# Substitutions in a minibinder against a Maricaulaceae PIN domain-containing protein

Target sequence: MRLLCDTHSYVWYVTEDSSLSPAARAAIDAGDPVVSLATVWEIAIKVGSKNPPIMASVLERIRSKGLADGFALAGIGMEDVVLAGLMPLHHRDPFDRLLIAQAKNGEMPIVSSDRAFDAYGVERIW

Starting binder sequence: SNIKEILIKIIEKYLKEMEKTFKKMIKTKEEIEEKEDDEEEAEKLEDKYTKLWELYGQYLFFFIVTTIYLIKYLIANQ

Folding the sequences together gives this model.
Amino acid sequence: MRLLCDTHSYVWYVTEDSSLSPAARAAIDAGDPVVSLATVWEIAIKVGSKNPPIMASVLERIRSKGLADGFALAGIGMEDVVLAGLMPLHHRDPFDRLLIAQAKNGEMPIVSSDRAFDAYGVERIW
Amino acid sequence: SNIKEILIKIIEKYLKEMEKTFKKMIKTKEEIEEKEDDEEEAEKLEDKYTKLWELYGQYLFFFIVTTIYLIKYLIANQ
Repeated sequence: MRLLCDTHSYVWYVTEDSSLSPAARAAIDAGDPVVSLATVWEIAIKVGSKNPPIMASVLERIRSKGLADGFALAGIGMEDVVLAGLMPLHHRDPFDRLLIAQAKNGEMPIVSSDRAFDAYGVERIW
Repeated sequence: SNIKEILIKIIEKYLKEMEKTFKKMIKTKEEIEEKEDDEEEAEKLEDKYTKLWELYGQYLFFFIVTTIYLIKYLIANQ
């Protein structure tokens, strides 16, 4: 089962951070975890803002070794751009809108601690 | 076609959000300079600037990706 990890879930997984729930970690270990290209871009944005500092080491790991073992990279298709672009802007984070679009188009649950995803017709694992 | 018009509207929406965000960044930067003697207020404004910078980066990403798809569509339909 493919599962789309948000930025926090990916970072917590690869840094072995206990903020990742046991259920989310078990699901990632047992499934086929996917990371959006937007998550890689978001990590790069946070390296530029230096918030939090761990992002520089995460990005360097991606550059030198790729994503973690078992993770696939999801590119962004036209259908993802269109669906995300048509969502109302009151859905605050542009990257949350893209993840919702990718999850819907790819028929994947989202691994995220953010309960806000529950309102958008996507299954959430936490 | 309908997809071309949709992509153009999405691009225009992201450009508007980038312009709005950039104007807020400039104003916030000016406020930081005005408050340089008030460390607590300056720190709050720096945090605001950081969040705006990150938001601008997200809109820029969407602008670039959507524009690439518009260009691909136009090339394919010449």

The site on the PIN domain-containing protein was largely helical. Target A38, W41, I76, P94, F95 and L98 formed a nonpolar centre, flanked by I45, K46 and S49 on one side and by M78, V81 and G85 on the other. The 78-residue binder covered most of this surface with its second helix, while its first helix reached target M78, G85 and L89.

All structures were modelled, and effects on binding were predicted by scoring them rather than measured. Each variant was made from the current lead, initially the starting design.

## 1. K13V/Y59L/F62H

K13V/Y59L/F62H was far inferior to the starting design by the score. Binder K13 had hydrogen-bonded to the backbone of target G85, while binder Y59 had rested on target P94 and binder F62 on target P94, F95 and L98. The variant could not be placed reliably. Polar histidine may have suited that nonpolar patch poorly, but its effect was not isolated.

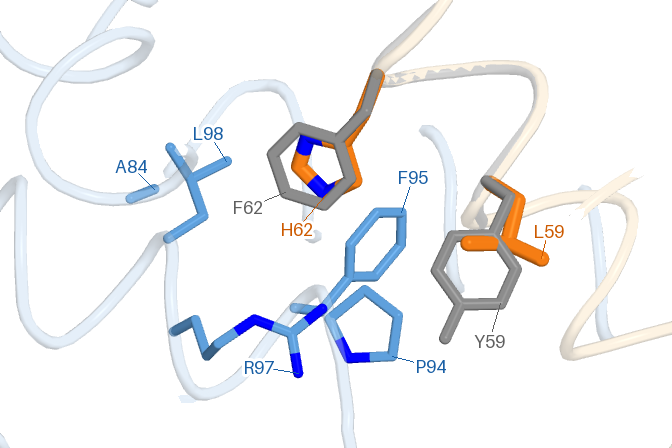
F62H and Y59L overlaid on the earlier pose, with old side chains in gray, new ones in orange and target residues, including P94, F95 and L98, in blue. These views use one predicted model apiece and draw its polar contacts as dashes; the text goes by what most predictions agree on, which may be fewer bonds.

## 2. E54R

E54R alone made the design far inferior. Binder E54 had formed a salt bridge with target K46, hydrogen-bonded to target S49 and lain against target I45. No dependable pose emerged with arginine, which would replace an attractive charge pair with neighbouring positive charges.

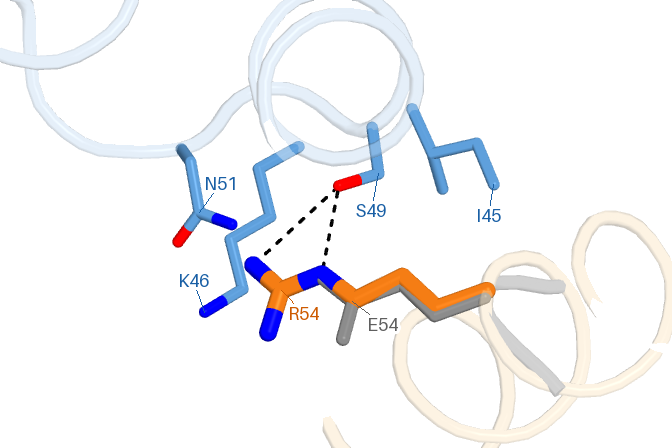
E54R beside target I45, K46, S49 and N51.

## 3. L7V/Y59A/F61W

By the score, L7V/Y59A/F61W was greatly inferior to the current lead. Binder F61 had sat among target A38, W41, I76 and F95, whereas binder L7 had only grazed target V82. The new arrangement was uncertain. Tryptophan may have crowded the centre, and alanine may have been too short to reach target P94.

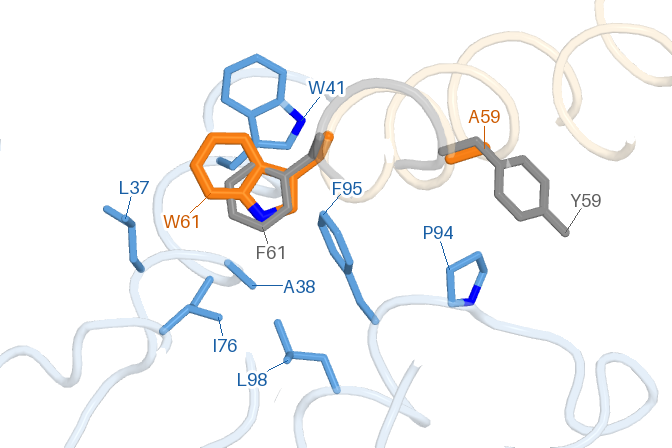
F61W and Y59A overlaid on the earlier pose, near target A38, W41, I76, P94 and F95.

## 4. K13M/T50Y/F63K

K13M/T50Y/F63K was superior by the score and became the current lead, so all three substitutions were carried forward. Binder T50 had only skimmed target S49 and N51, but the larger tyrosine lay against target S49 and K50. Binder M13 gave up lysine's hydrogen bond to target G85 and its contact with target L89. Neither side chain at binder position 63 engaged the target consistently.

Elsewhere, binder D47 gained a salt bridge with target K50, and binder I10 reached target L86. Hydrogen bonds from binder G57 to target W41 and from binder Y69 to the target M78 backbone were lost. Better coverage around target K50 plausibly outweighed these losses, although no single substitution could be credited.

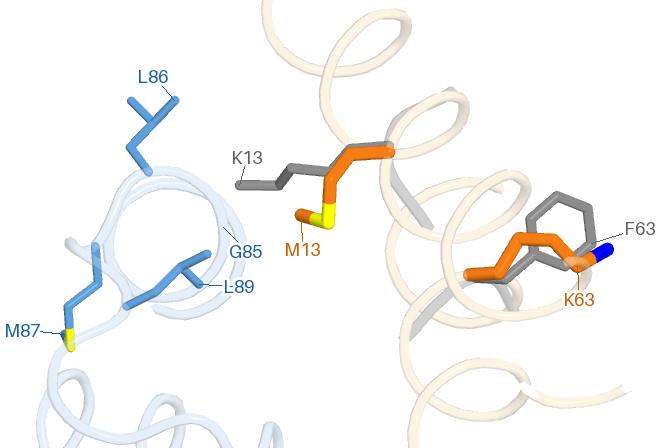
K13M and F63K, shown with target G85, L86, M87 and L89.

## 5. I3M/A42V/K72E

Compared with the new lead, I3M/A42V/K72E was inferior. Methionine preserved the contact of binder I3 with target M78, and binder positions 42 and 72 made no persistent target contact before or after. Binder I6 lost its contact with target L86, suggesting a small shift of the first helix, but the contacts otherwise explained little.

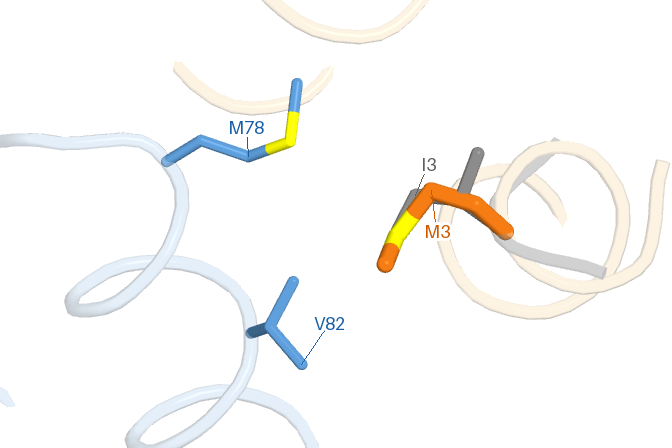
I3M beside target M78 and V82.

## 6. I3A/L7N/Q58N

I3A/L7N/Q58N proved far inferior by the score. In the current lead, binder I3 and L7 both touched target M78, while binder Q58 hydrogen-bonded to target D93 and lay over target P94 and F95. Modelling gave no trustworthy placement for the variant. Less nonpolar cover for target M78 and the shorter reach of asparagine at binder position 58 could both have contributed.

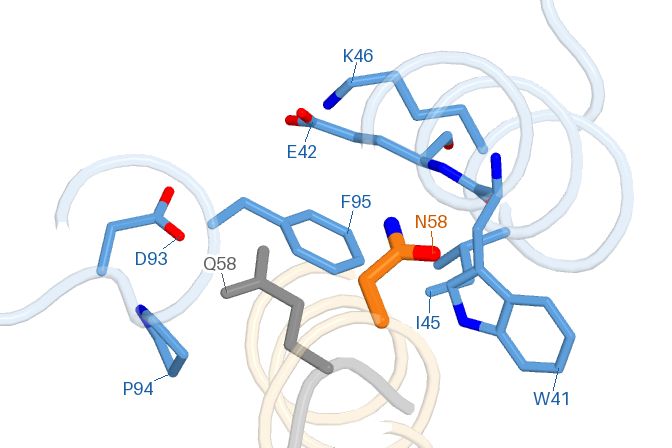
Q58N overlaid on the earlier pose, near target W41, E42, D93, P94 and F95.

## 7. F62W

The single substitution F62W gave a far inferior score. Binder F62 had fitted against target P94, F95 and L98, and no convincing complex was obtained with tryptophan. Because the side chain remained aromatic and largely nonpolar, excess rigid bulk was the likely difficulty.

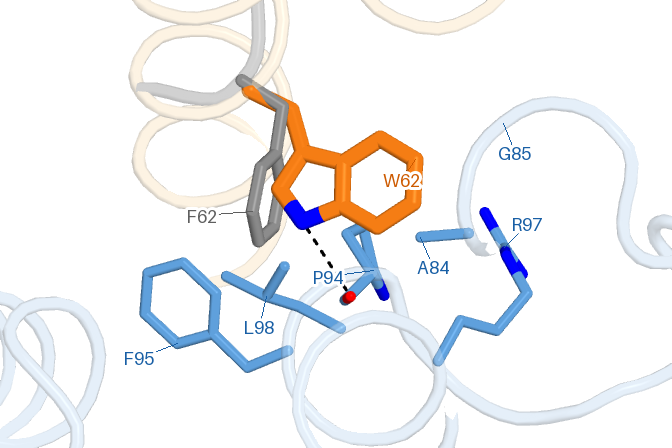
F62W among target A84, P94, F95, R97 and L98.

## 8. Q58V

With Q58V, the design was far inferior to the current lead. Valine still touched target P94 and F95 but could not reproduce glutamine's hydrogen bond to target D93. Binder I6 and I10 also lost contact with target L86, as did binder F61 with target F95. Glutamine's length and polar tip therefore seemed to help seat both helices.

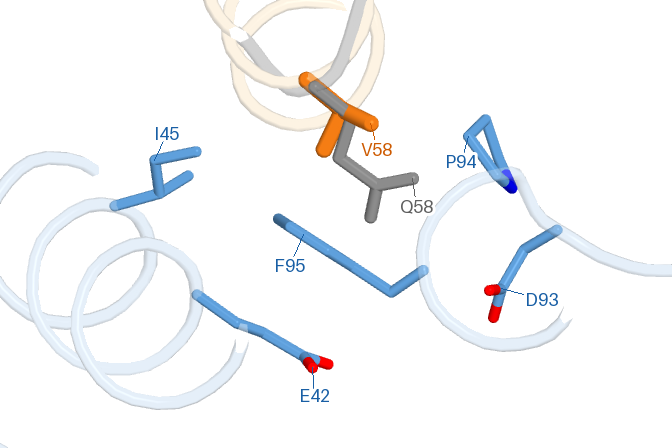
Q58V beside target E42, I45, D93, P94 and F95.

## 9. I10L/W53T/E54F

The score for I10L/W53T/E54F was inferior by a wide margin. Binder I10 had contacted target G85 and L86, and binder W53 had covered target I45, G48 and S49. The variant's contacts could not be assigned with confidence. Removing the large ring together with the neighbouring glutamate probably deprived this target helix of both cover and a charge partner.

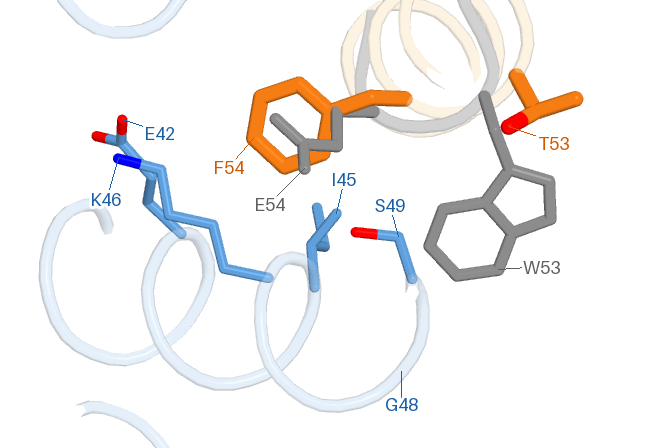
E54F and W53T near target I45, K46, G48 and S49.

## 10. E54I

On its own, E54I was far inferior by the score. Isoleucine could offer neither the salt bridge to target K46 nor the hydrogen bond to target S49, and the pose was unresolved. Since an uncharged replacement also fared badly, repulsion was unlikely to be the whole explanation for E54R. The glutamate's own interactions appeared to matter.

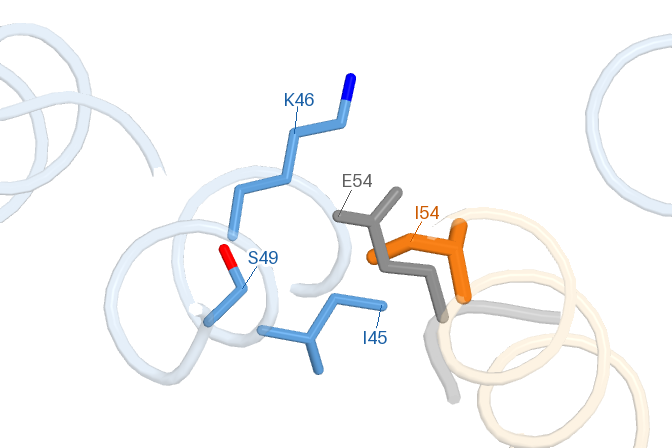
E54I beside target I45, K46 and S49.

## 11. L7G/E54D/F61L

L7G/E54D/F61L yielded a greatly inferior variant. It had no reliable pose to inspect. Aspartate kept the negative charge but may have fallen short of target K46, and leucine offered less surface to target W41 and F95. Glycine removed the side chain that had met target M78 and may also have loosened the binder's first helix. These effects could not be separated.

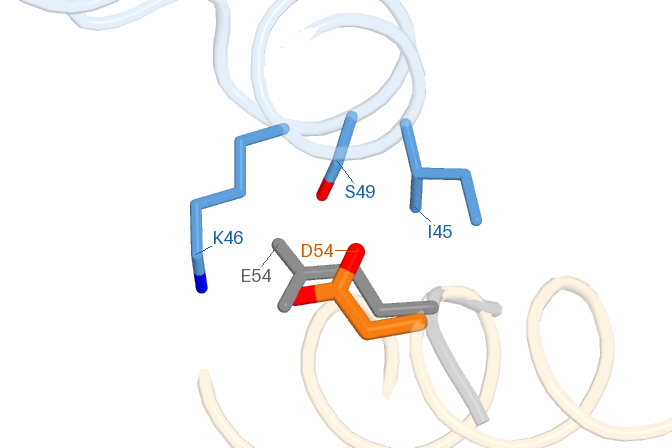
E54D overlaid on the earlier pose, with target I45, K46 and S49.

## 12. W53I

By the score, W53I was inferior to the current lead. Tryptophan had spread across target I45, G48 and S49, whereas isoleucine made no lasting contact. A broad ring probably suited the shallow surface around the target glycine, although losing it cost less than replacing binder E54.

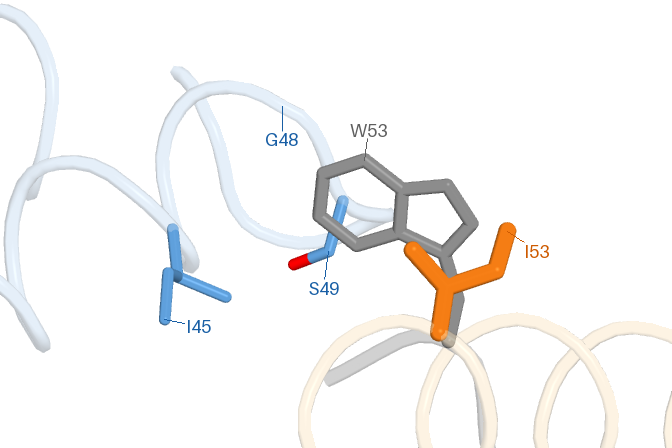
W53I beside target I45, G48 and S49.

## 13. Q58R/Y59G/Y69Q

The combination Q58R/Y59G/Y69Q was far inferior. Binder Y69 had hydrogen-bonded to the backbone of target I76 and leaned on target G77, M78 and V81. No credible placement was found for the variant. Possible causes included loss of that ring, a poor fit of arginine near target D93, and a helix-weakening glycine opposite target P94.

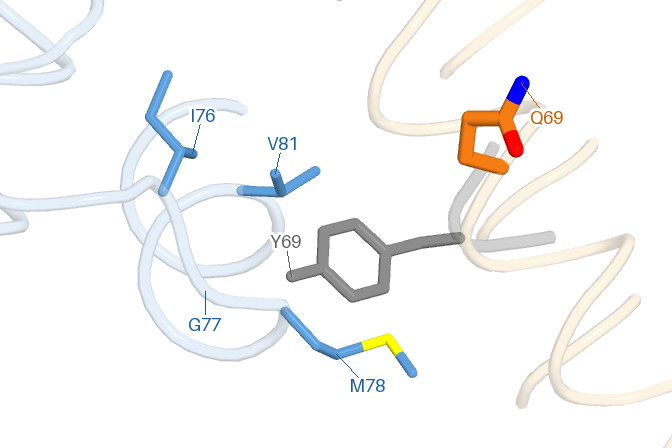
Y69Q overlaid on the earlier pose, with target I76, G77, M78 and V81.

## 14. I3W/Y14L/F61W

Relative to the current lead, I3W/Y14L/F61W was far inferior by the score. Binder I3 had met target M78, and binder Y14 had only brushed target G85. The variant's position on the target was uncertain. As in variant 3, tryptophan may have been too large for the space beside target W41 and F95, but F61W again came with other substitutions.

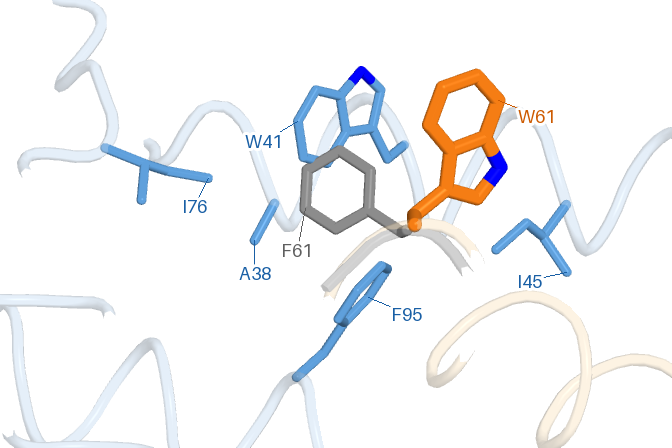
F61W among target A38, W41, I45, I76 and F95.

## 15. L7E/E54K/F62Y

L7E/E54K/F62Y left the design greatly inferior. Although no pose could be trusted, each substitution had a plausible cost. Glutamate brought charge toward nonpolar target M78, lysine would face the like-charged target K46, and tyrosine added a hydroxyl near target F95 and L98.

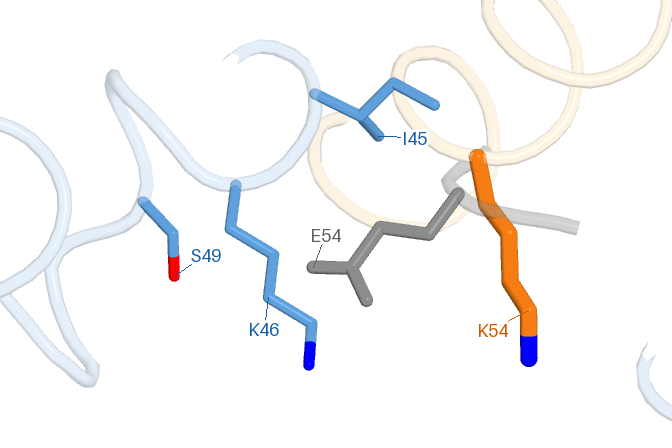
E54K beside target I45, K46 and S49.

## 16. Y50L/W53F/F61L

The score placed Y50L/W53F/F61L as far inferior to the current lead. Binder Y50 and W53 had covered the target's edge around S49, and binder F61 had occupied the nonpolar centre. All three side chains became smaller, and the modelled complex was unreliable. A cumulative loss of contact surface was a reasonable interpretation.

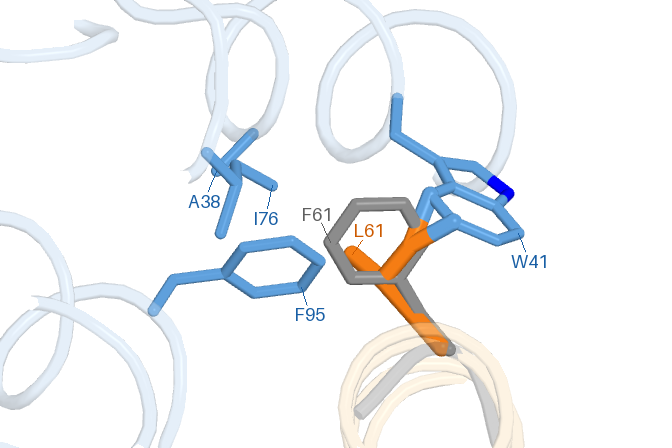
F61L among target A38, W41, I76 and F95.

## 17. F62M

F62M was far superior by the score and became the current lead. Methionine kept phenylalanine's contacts with target F95 and L98 but not the one with target P94. The backbone of binder G57 regained its hydrogen bond with target W41, and binder F61 extended its contacts to target L37. A flexible nonpolar chain may have let the second helix settle better than a ring allowed, consistent with the poor results for variants carrying tryptophan, histidine or tyrosine here.

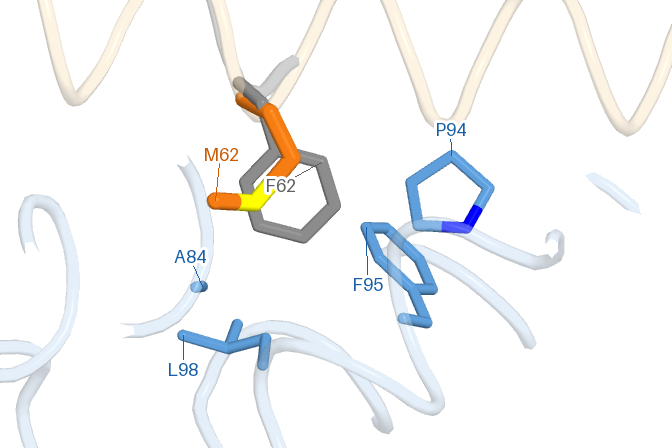
F62M beside target A84, P94, F95 and L98.

## Final design

The best design overall carried K13M/T50Y/F62M/F63K. It was far superior to the starting design by the score, and its interface was predicted with confidence.

Final binder sequence: SNIKEILIKIIEMYLKEMEKTFKKMIKTKEEIEEKEDDEEEAEKLEDKYYKLWELYGQYLFMKIVTTIYLIKYLIANQ

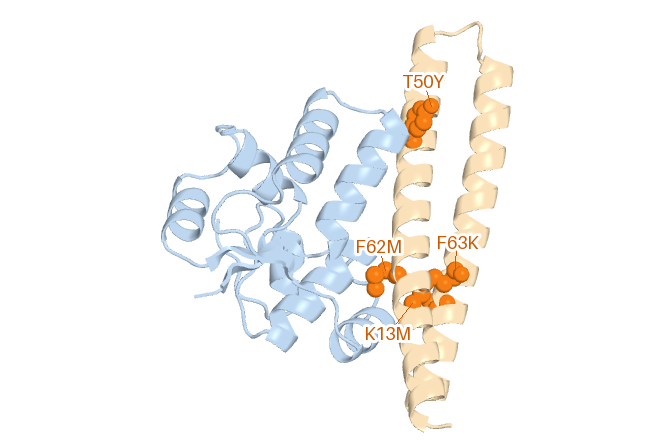
The final complex, with the target in pale blue, the binder in pale orange and the side chains changed from the start as orange spheres.

## What the predictions favored

The binder's second helix carried most of the modelled interface. The clearest preferences, each supported by a single substitution, were a broad ring at binder position 53 over target I45 and S49, glutamate at 54 for target K46 and S49, glutamine at 58 for target D93 and F95, and flexible, nonpolar methionine at 62 against target F95 and L98.

Evidence from combined substitutions was less direct. It favored binder F61 in the nonpolar centre, binder Y59 on target P94, binder Y69 beside target I76, and binder Y50 near target K50, which also paired with binder D47. On the binder's first helix, nonpolar I3, L7 and I10 covered the target from M78 to L86.

The predictions argued against a positive or nonpolar residue at binder position 54, short branched replacements at 53 or 58, and a bulkier ring at 62. More tentatively, they disfavored enlarging or shrinking binder F61 and putting glycine or polar residues in place of the nonpolar contacts.